Designing a minibinder against a bacterial pleckstrin homology domain

A phenylalanine on an exposed strand, with several arginines and lysines nearby, marks the site discussed here. The target is a bacterial pleckstrin homology domain-containing protein from Sphingomonadales, possibly just one domain of it. Every structure and binding effect described below is predicted by computation rather than measured.

Target sequence: MGLINATVWDTADAAEDLAYALGRGEVMRMAFKLVRDSIIFTDRRILMIDVQGLTGSKKRFVTIPYRAITTFTLESAGHFDLDTEVTLTVSGSPPIAFNVSRGADVPGLVTLLTEYLAPGK

Starting 92-residue minibinder: MSIFEKIVKLFSKDKKLSKKDLKELFNLIDELIQEYDIDMVILEYDEDKIKPFKLRNKKGKVIAKKRVELPGGKSIDFYLDKDGNVLKAEIN

The predicted pose of the binder on its target:
């Protein structure tokens, strides 16, 4: 996903819309929209959803458990632009990168990633 | 019925998968990830059919293939490592 700006998707709305894609007992923690695409953080994994085709009839789902993510970085774009570039390094794959606007809960995302990427297993 | 046989049953339908069918598929994929140390799953869905999906684990080495027959002369192949982990699945 070669990215762009992501906007916050209300987690309750996202969980309702994507209930079919969640596993048994899986809890959605945070969700972002990029036009028709989505990046979802749950209590187990990152789920990326690509929607393609004129009618949106083609979908690509990429599931990455947190154990496959080695690092994350957050980088401010500049003083006037409080956009934050999020980069996740995935073992054996190209990194995942996307921008979030100032209104996004960046501290919450950091807390979530720290919780699930920290050695606690 | 094994996780593999349940997945094959979903692919054996002559019609596109409903949301209920997709829910079952995603549950089965979650079970695969839990049981087989999978590092990534790529699933592509066209409204008419699910395309071959990819599974990857950190072990990476294929040593076996399990083929399950589907209606109409098609089959699904599961590629396994030495511990029985699924590394790749293809529909032929």
């Amino acid at each position: 996903m070669g990215l762009i700006n992501a906007t916050v998707w209300d987690t309750a709305d996202a969980a309702e819309d994507l209930a079919y894609a969640l596993g048994r007992g899986e809890v959605m923690r945070m969700a972002f929209k990029l036009v028709r695409d989505s990046i979802i953080f749950t209590d187990r994994r990152i789920l990326m959803i690509d929607v393609q085709g004129l009618t949106g009839s083609k979908k690509r789902f990429v599931t990455i458990p947190y154990r496959a993510i080695t690092t994350f970085t957050l980088e401010s774009a500049g003083h006037f632009d409080l956009d934050t570039e999020v980069t996740l390094t995935v073992s054996g794959s190209p990194p995942i990168a996307f921008n979030v606007s100032r209104g996004a809960d960046v501290p919450g995302l950091v807390t979530l990633l720290t919780e699930y990427l920290a050695p606690g297993k | 019925m094994s996780i593999f046989e349940k997945i094959v049953k979903l692919f054996s339908k002559d019609k596109k998968l409903s949301k209920k069918d997709l829910k079952e598929l995603f549950n089965l994929i979650d079970e695969l990830i839990q049981e087989y140390d999978i590092d990534m799953v790529i699933l592509e869905y066209d409204e008419d059919k699910i395309k071959p999906f990819k599974l990857r684990n950190k072990k990476g080495k294929v040593i076996a293939k399990k083929r399950v027959e589907l209606p109409g002369g098609k089959s699904i192949d599961f590629y396994l490592d030495k511990d029985g982990n699924v590394l790749k699945a293809e529909i032929n």

The binder's first strand pairs with the target's strand, with backbone hydrogen bonds from binder Val41, Leu43 and Tyr45 to target Thr63, Phe61 and Lys59. The binder's second helix lies alongside. Each variant makes substitutions in the template, meaning the best binder so far.

In Gln34Lys/Ile42Tyr, the original glutamine grazes target Arg44, and the isoleucine rests on target Arg60 and Val62. The result is a predicted loss. No reliable pose emerges; tyrosine may crowd the strand, or lysine may repel the arginine.

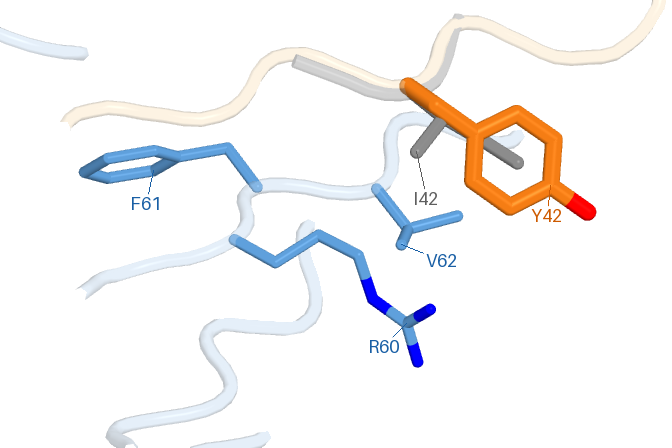
Ile42Tyr beside target Arg60, Phe61 and Val62, with the old side chain gray, the new one orange and target residues blue. Throughout, dashed lines are the polar contacts of just the one model drawn; the description keeps to bonds found in a majority of the models.

Asn27Ile/Lys74Arg replaces a helix asparagine that hydrogen-bonds to the backbone of target Arg24, and a lysine outside the interface. The modelled interface improves, and this becomes the template. Ile27 packs against Arg24 while binder Arg74 makes no lasting contact, suggesting that nonpolar packing on the target arginine helps.

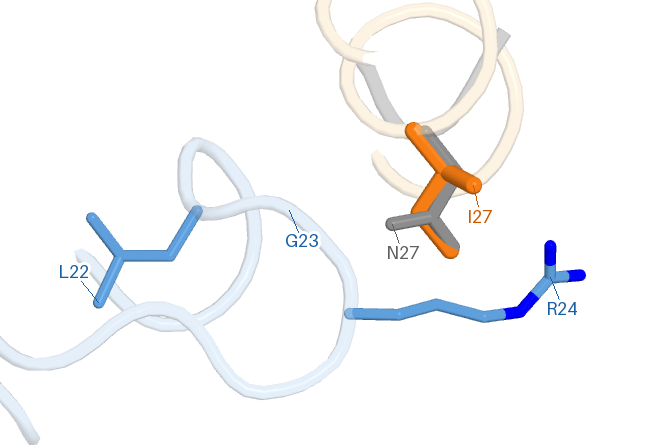
Asn27Ile near target Leu22, Gly23 and Arg24.

Ile27Asp/Val41Glu changes that isoleucine and the strand valine paired with target Thr63. The calculation strongly disfavors it and cannot place the binder confidently. Lost helix packing or a disturbed strand could be responsible.

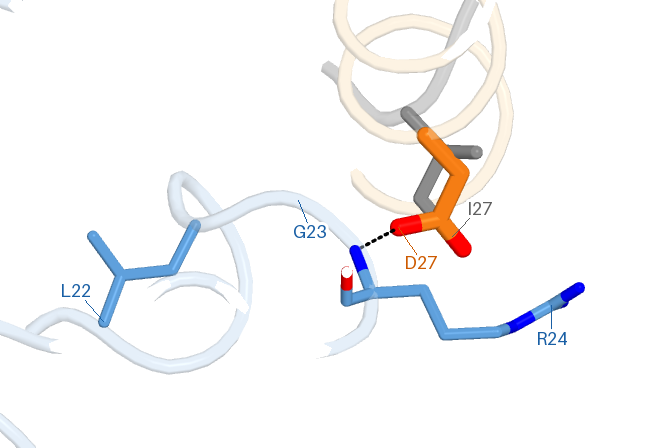
Ile27Asp near target Leu22, Gly23 and Arg24.

Val41Glu/Lys49Glu alters the same valine, along with a second-strand lysine that has no steady target contact. A large predicted loss follows, again without a dependable pose. The shared Val41Glu is the likely cause, since glutamate suits strands less than valine and is costly to bury.

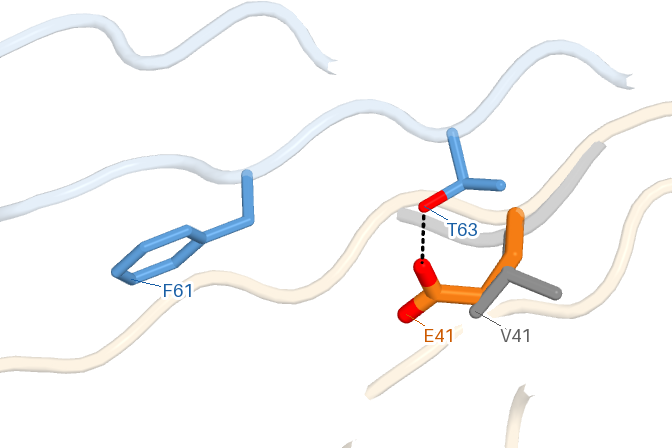
Val41Glu with target Phe61 and Thr63.

Asp39Ala/Ile42Val trims two strand residues, the first touching target Ala68 and the second target Arg60 and Val62. It underperforms in silico. Val42 keeps its partners, whereas Ala39 only brushes the target from Thr63 to Pro65 and at Ala68, so the shorter side chains may pack less closely.

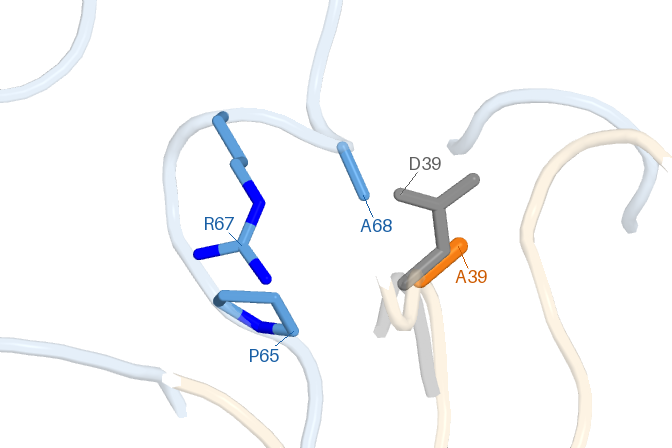
Asp39Ala beside target Pro65, Arg67 and Ala68.

Ile27Tyr/Asp39Ser replaces the residues lying against target Arg24 and Ala68. The modelled interface deteriorates. Tyr27 covers target Gly23 and Arg24, but Ser39 makes only glancing contacts, and binder Lys23 loses a hydrogen bond to the backbone of target Leu22. Either weakened contact could matter.

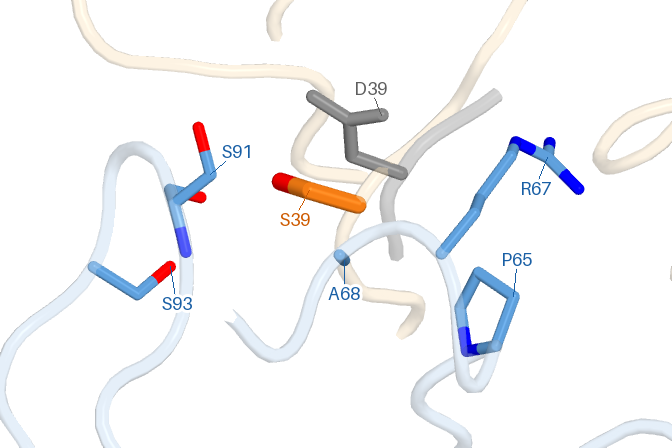
Asp39Ser among target Pro65, Arg67, Ala68, Ser91 and Ser93.

In Ile33Val/Arg56Glu, the helix isoleucine starts against target Thr63 and Pro65, its backbone bonded to target Arg67, while the second-strand arginine hydrogen-bonds to target Ser93. The pair is disfavored by the calculation. Val33 keeps Pro65 and Arg67 but loses Thr63, and Glu56 has no stable partner, so both positions may need their reach.

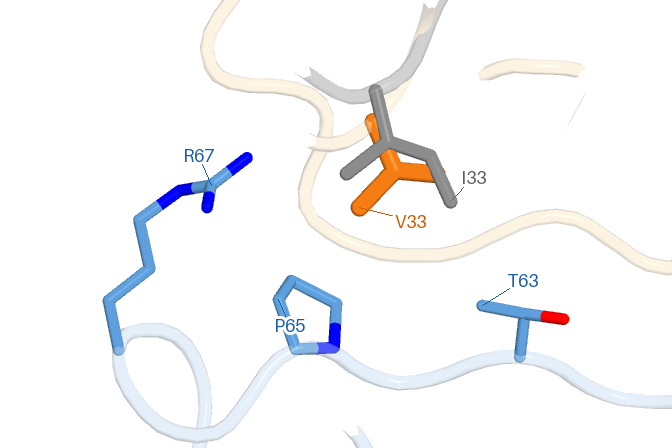
Ile33Val with target Thr63, Pro65 and Arg67.

Phe26His/Tyr45Ile changes a helix ring nestled among target Tyr20, Ala21 and Phe61, and the strand residue paired with target Lys59. Predicted binding is about the same, and the template stays. His26 keeps the ring's contacts, probably because it too is flat and compact. Ile45 preserves the pairing and touches Phe61.

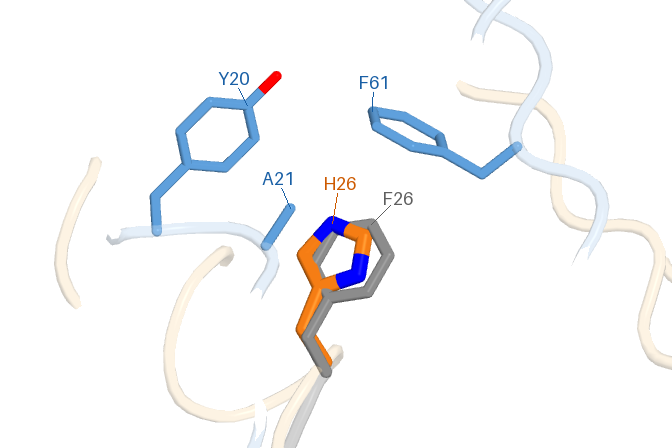
Phe26His among target Tyr20, Ala21 and Phe61.

Lys23Thr/Phe26Tyr alters that ring and a helix lysine that leans on target Tyr20 and bonds to the backbone of target Ala19 and Leu22. The predicted loss is large, and the pose is uncertain. The added hydroxyl may not fit, or threonine may be too short to replace lysine.

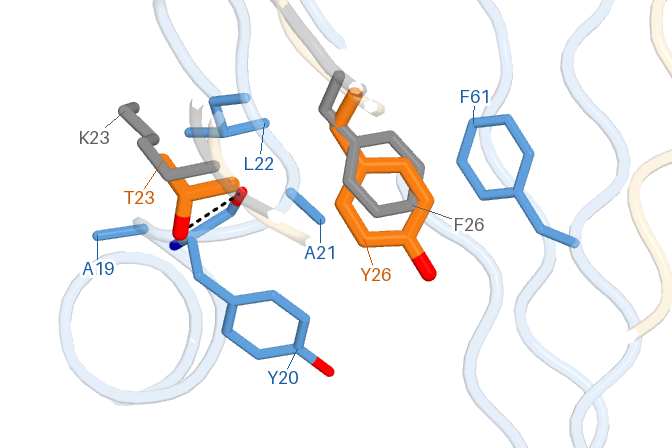
Phe26Tyr and Lys23Thr near target Ala19, Tyr20, Ala21, Leu22 and Phe61.

Glu24Arg/Tyr45Arg replaces a helix glutamate that skims target Arg24 and the tyrosine paired with target Lys59. This variant underperforms in silico. Binder Arg45 keeps the pairing and meets target Phe61, but binder Arg24 finds no steady partner, and binder Glu47 stops packing against target Ser57. Extra positive charge plausibly suits this basic surface poorly.

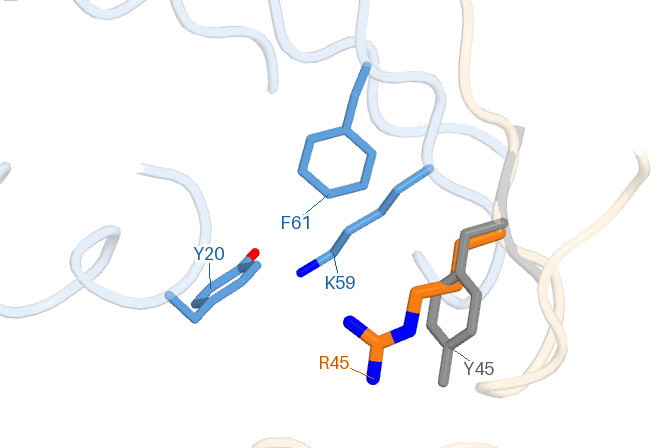
Tyr45Arg with target Tyr20, Lys59 and Phe61.

Leu22Val/Leu43Trp changes a helix leucine lightly touching target Tyr20 and the strand leucine that both pairs with and rests on target Phe61. It is heavily disfavored by the calculation. With no trustworthy pose, crowding by the bulky tryptophan remains an inference.

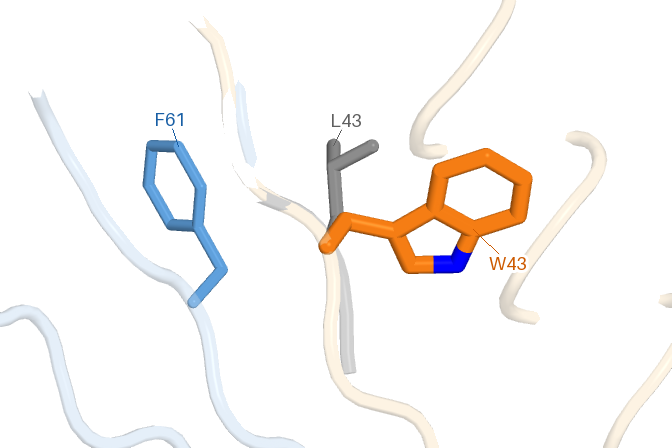
Leu43Trp beside target Phe61.

Ile27Gln/Ile38Glu/Met40Leu/Glu47Ser spans the interface. Ile27 contacts target Arg24, Met40 lies on target Val62 and Ile64, and the loop residues Ile38 and Glu47 bond through their backbones to target Arg67 and Ser57, respectively. The modelled interface deteriorates sharply. No clear pose remains, and the four effects cannot be separated.

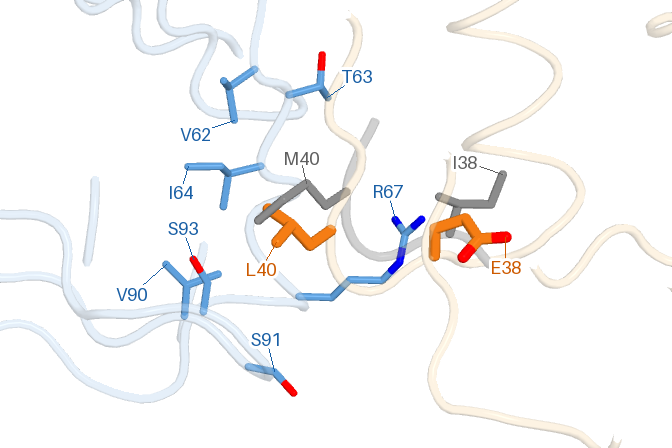
Met40Leu and Ile38Glu near target residues including Val62, Ile64 and Arg67.

Lys19Ile/Ile38Glu changes a helix lysine without steady target contact and, again, the loop isoleucine bonded to target Arg67. Another large predicted loss leaves the pose unresolved. Suspicion falls on the recurring Ile38Glu. A backbone bond alone does not explain this, but the isoleucine may hold the loop in shape.

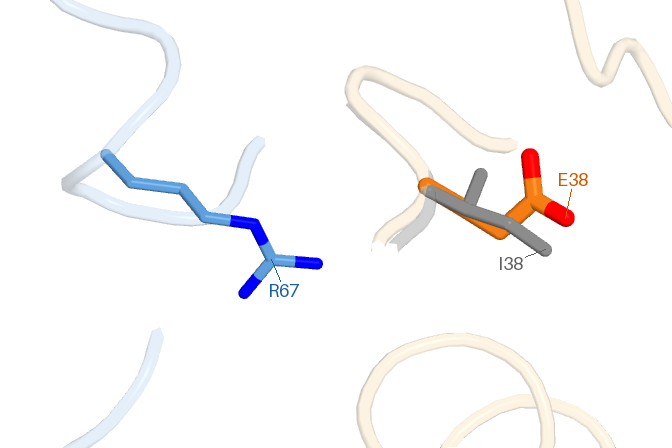
Ile38Glu beside target Arg67.

Phe26Ala/Glu31Trp/Gln34Leu/Leu43Trp replaces the ring and the leucine on target Phe61, a helix glutamate salt-bridged to target Arg24, and a glutamine now lacking a steady partner. It underperforms severely in silico, with no credible placement. Leu43Trp is again suspect, though removing the ring or salt bridge could also hurt.

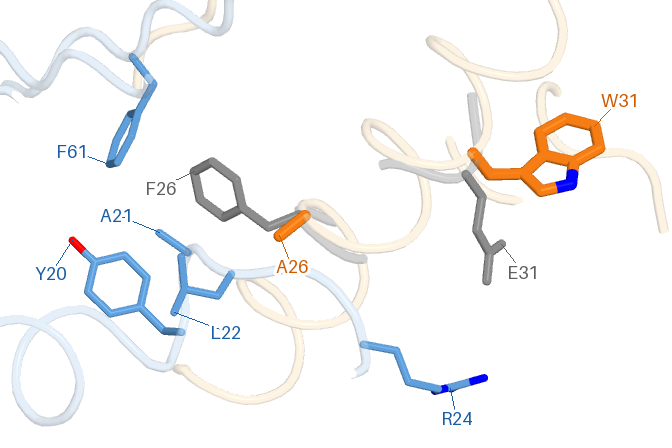
Phe26Ala and Glu31Trp near target Tyr20, Ala21, Arg24 and Phe61.

Met40Glu/Lys51Leu exchanges the methionine on target Val62 and Ile64 and a second-strand lysine with no lasting contact. A predicted gain makes this the template. Glu40 hydrogen-bonds to target Ser93, and Leu51 packs against target Lys58. Binder Ile29 and Ile33 gain contacts with target Thr63 and Arg45, respectively, and binder Glu44 forms a salt bridge to Lys58. These apparently outweigh the lost links from binder Asp37 to target Arg67 and binder Glu47 to target Ser57, though neither substitution can be credited alone.

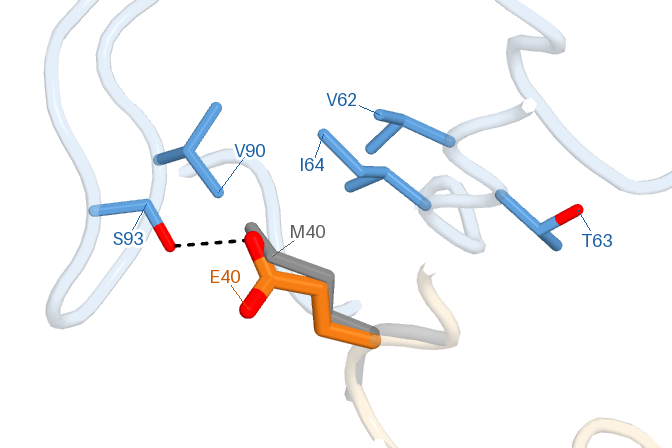
Met40Glu among target Val62, Thr63, Ile64, Val90 and Ser93.

Leu43Asp/Asp46Glu alters strand residues resting on target Phe61 and Lys58. The calculation is essentially indifferent, so the template is retained. Both new residues keep their contacts, although binder Ile27 loses target Arg24. Position 43 seems to tolerate charge better than bulk, perhaps because aspartate leaves room for backbone pairing.

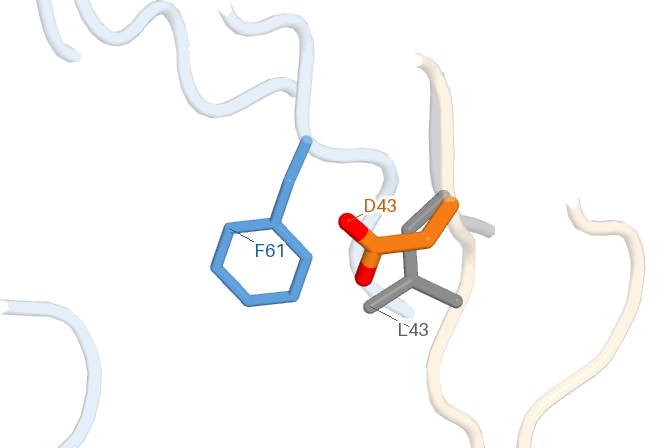
Leu43Asp beside target Phe61.

Lys15Gly/Tyr36Asp/Asp48Gly/Ile91Leu changes three loop residues and one in the fifth strand, none steadily touching the target. It outperforms the template in silico and replaces it. The backbone of Asp36 now hydrogen-bonds to target Arg67, whose charge may also attract the aspartate. The other substitutions form no steady contacts, and their contribution is unknown.

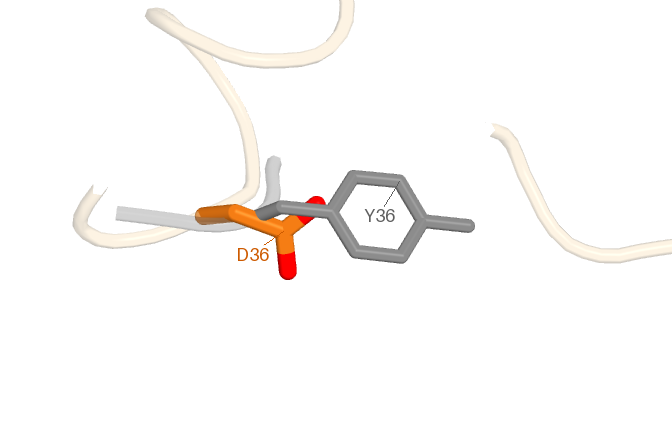
Tyr36Asp, with no target residue near enough to be drawn.

This last variant is the best overall, with a large predicted gain over the start and a confidently modelled interface. It carries Lys15Gly/Asn27Ile/Tyr36Asp/Met40Glu/Asp48Gly/Lys51Leu/Lys74Arg/Ile91Leu.

Final sequence: MSIFEKIVKLFSKDGKLSKKDLKELFILIDELIQEDDIDEVILEYDEGKILPFKLRNKKGKVIAKKRVELPGGRSIDFYLDKDGNVLKAELN

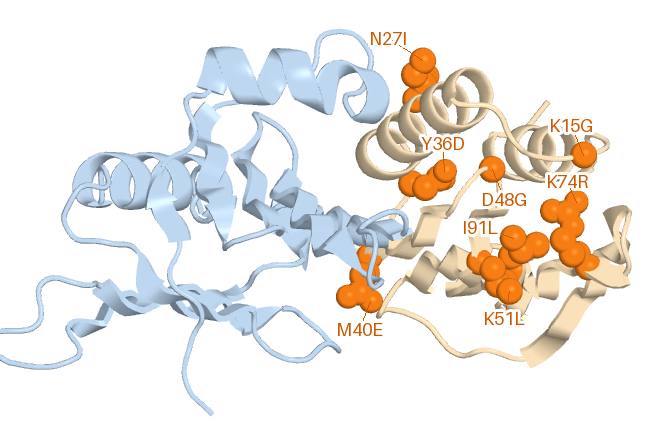
The final complex, with the target pale blue, the binder pale orange and side chains that differ from the start as orange spheres.

The predictions favor a binder whose strand pairs with target Lys59, Phe61 and Thr63, using valine at 41, isoleucine at 42 and a modestly sized residue at 43. On the helix, they favor a compact ring at 26 against target Tyr20 and Phe61, and isoleucines at 27 and 33 against target Arg24 and Thr63. Around this core, the preferred design offers Asp30 to target Arg44, Glu44 to target Lys58 and Arg60, Glu40 and Arg56 to target Ser93, and backbone hydrogen bonds to target Arg67.

Because substitutions came in groups, the warnings are inferences. The calculations argue most strongly against glutamate at binder positions 38 and 41 and tryptophan at 43, and more tentatively against shrinking Asp39 or adding positive charge facing this basic site.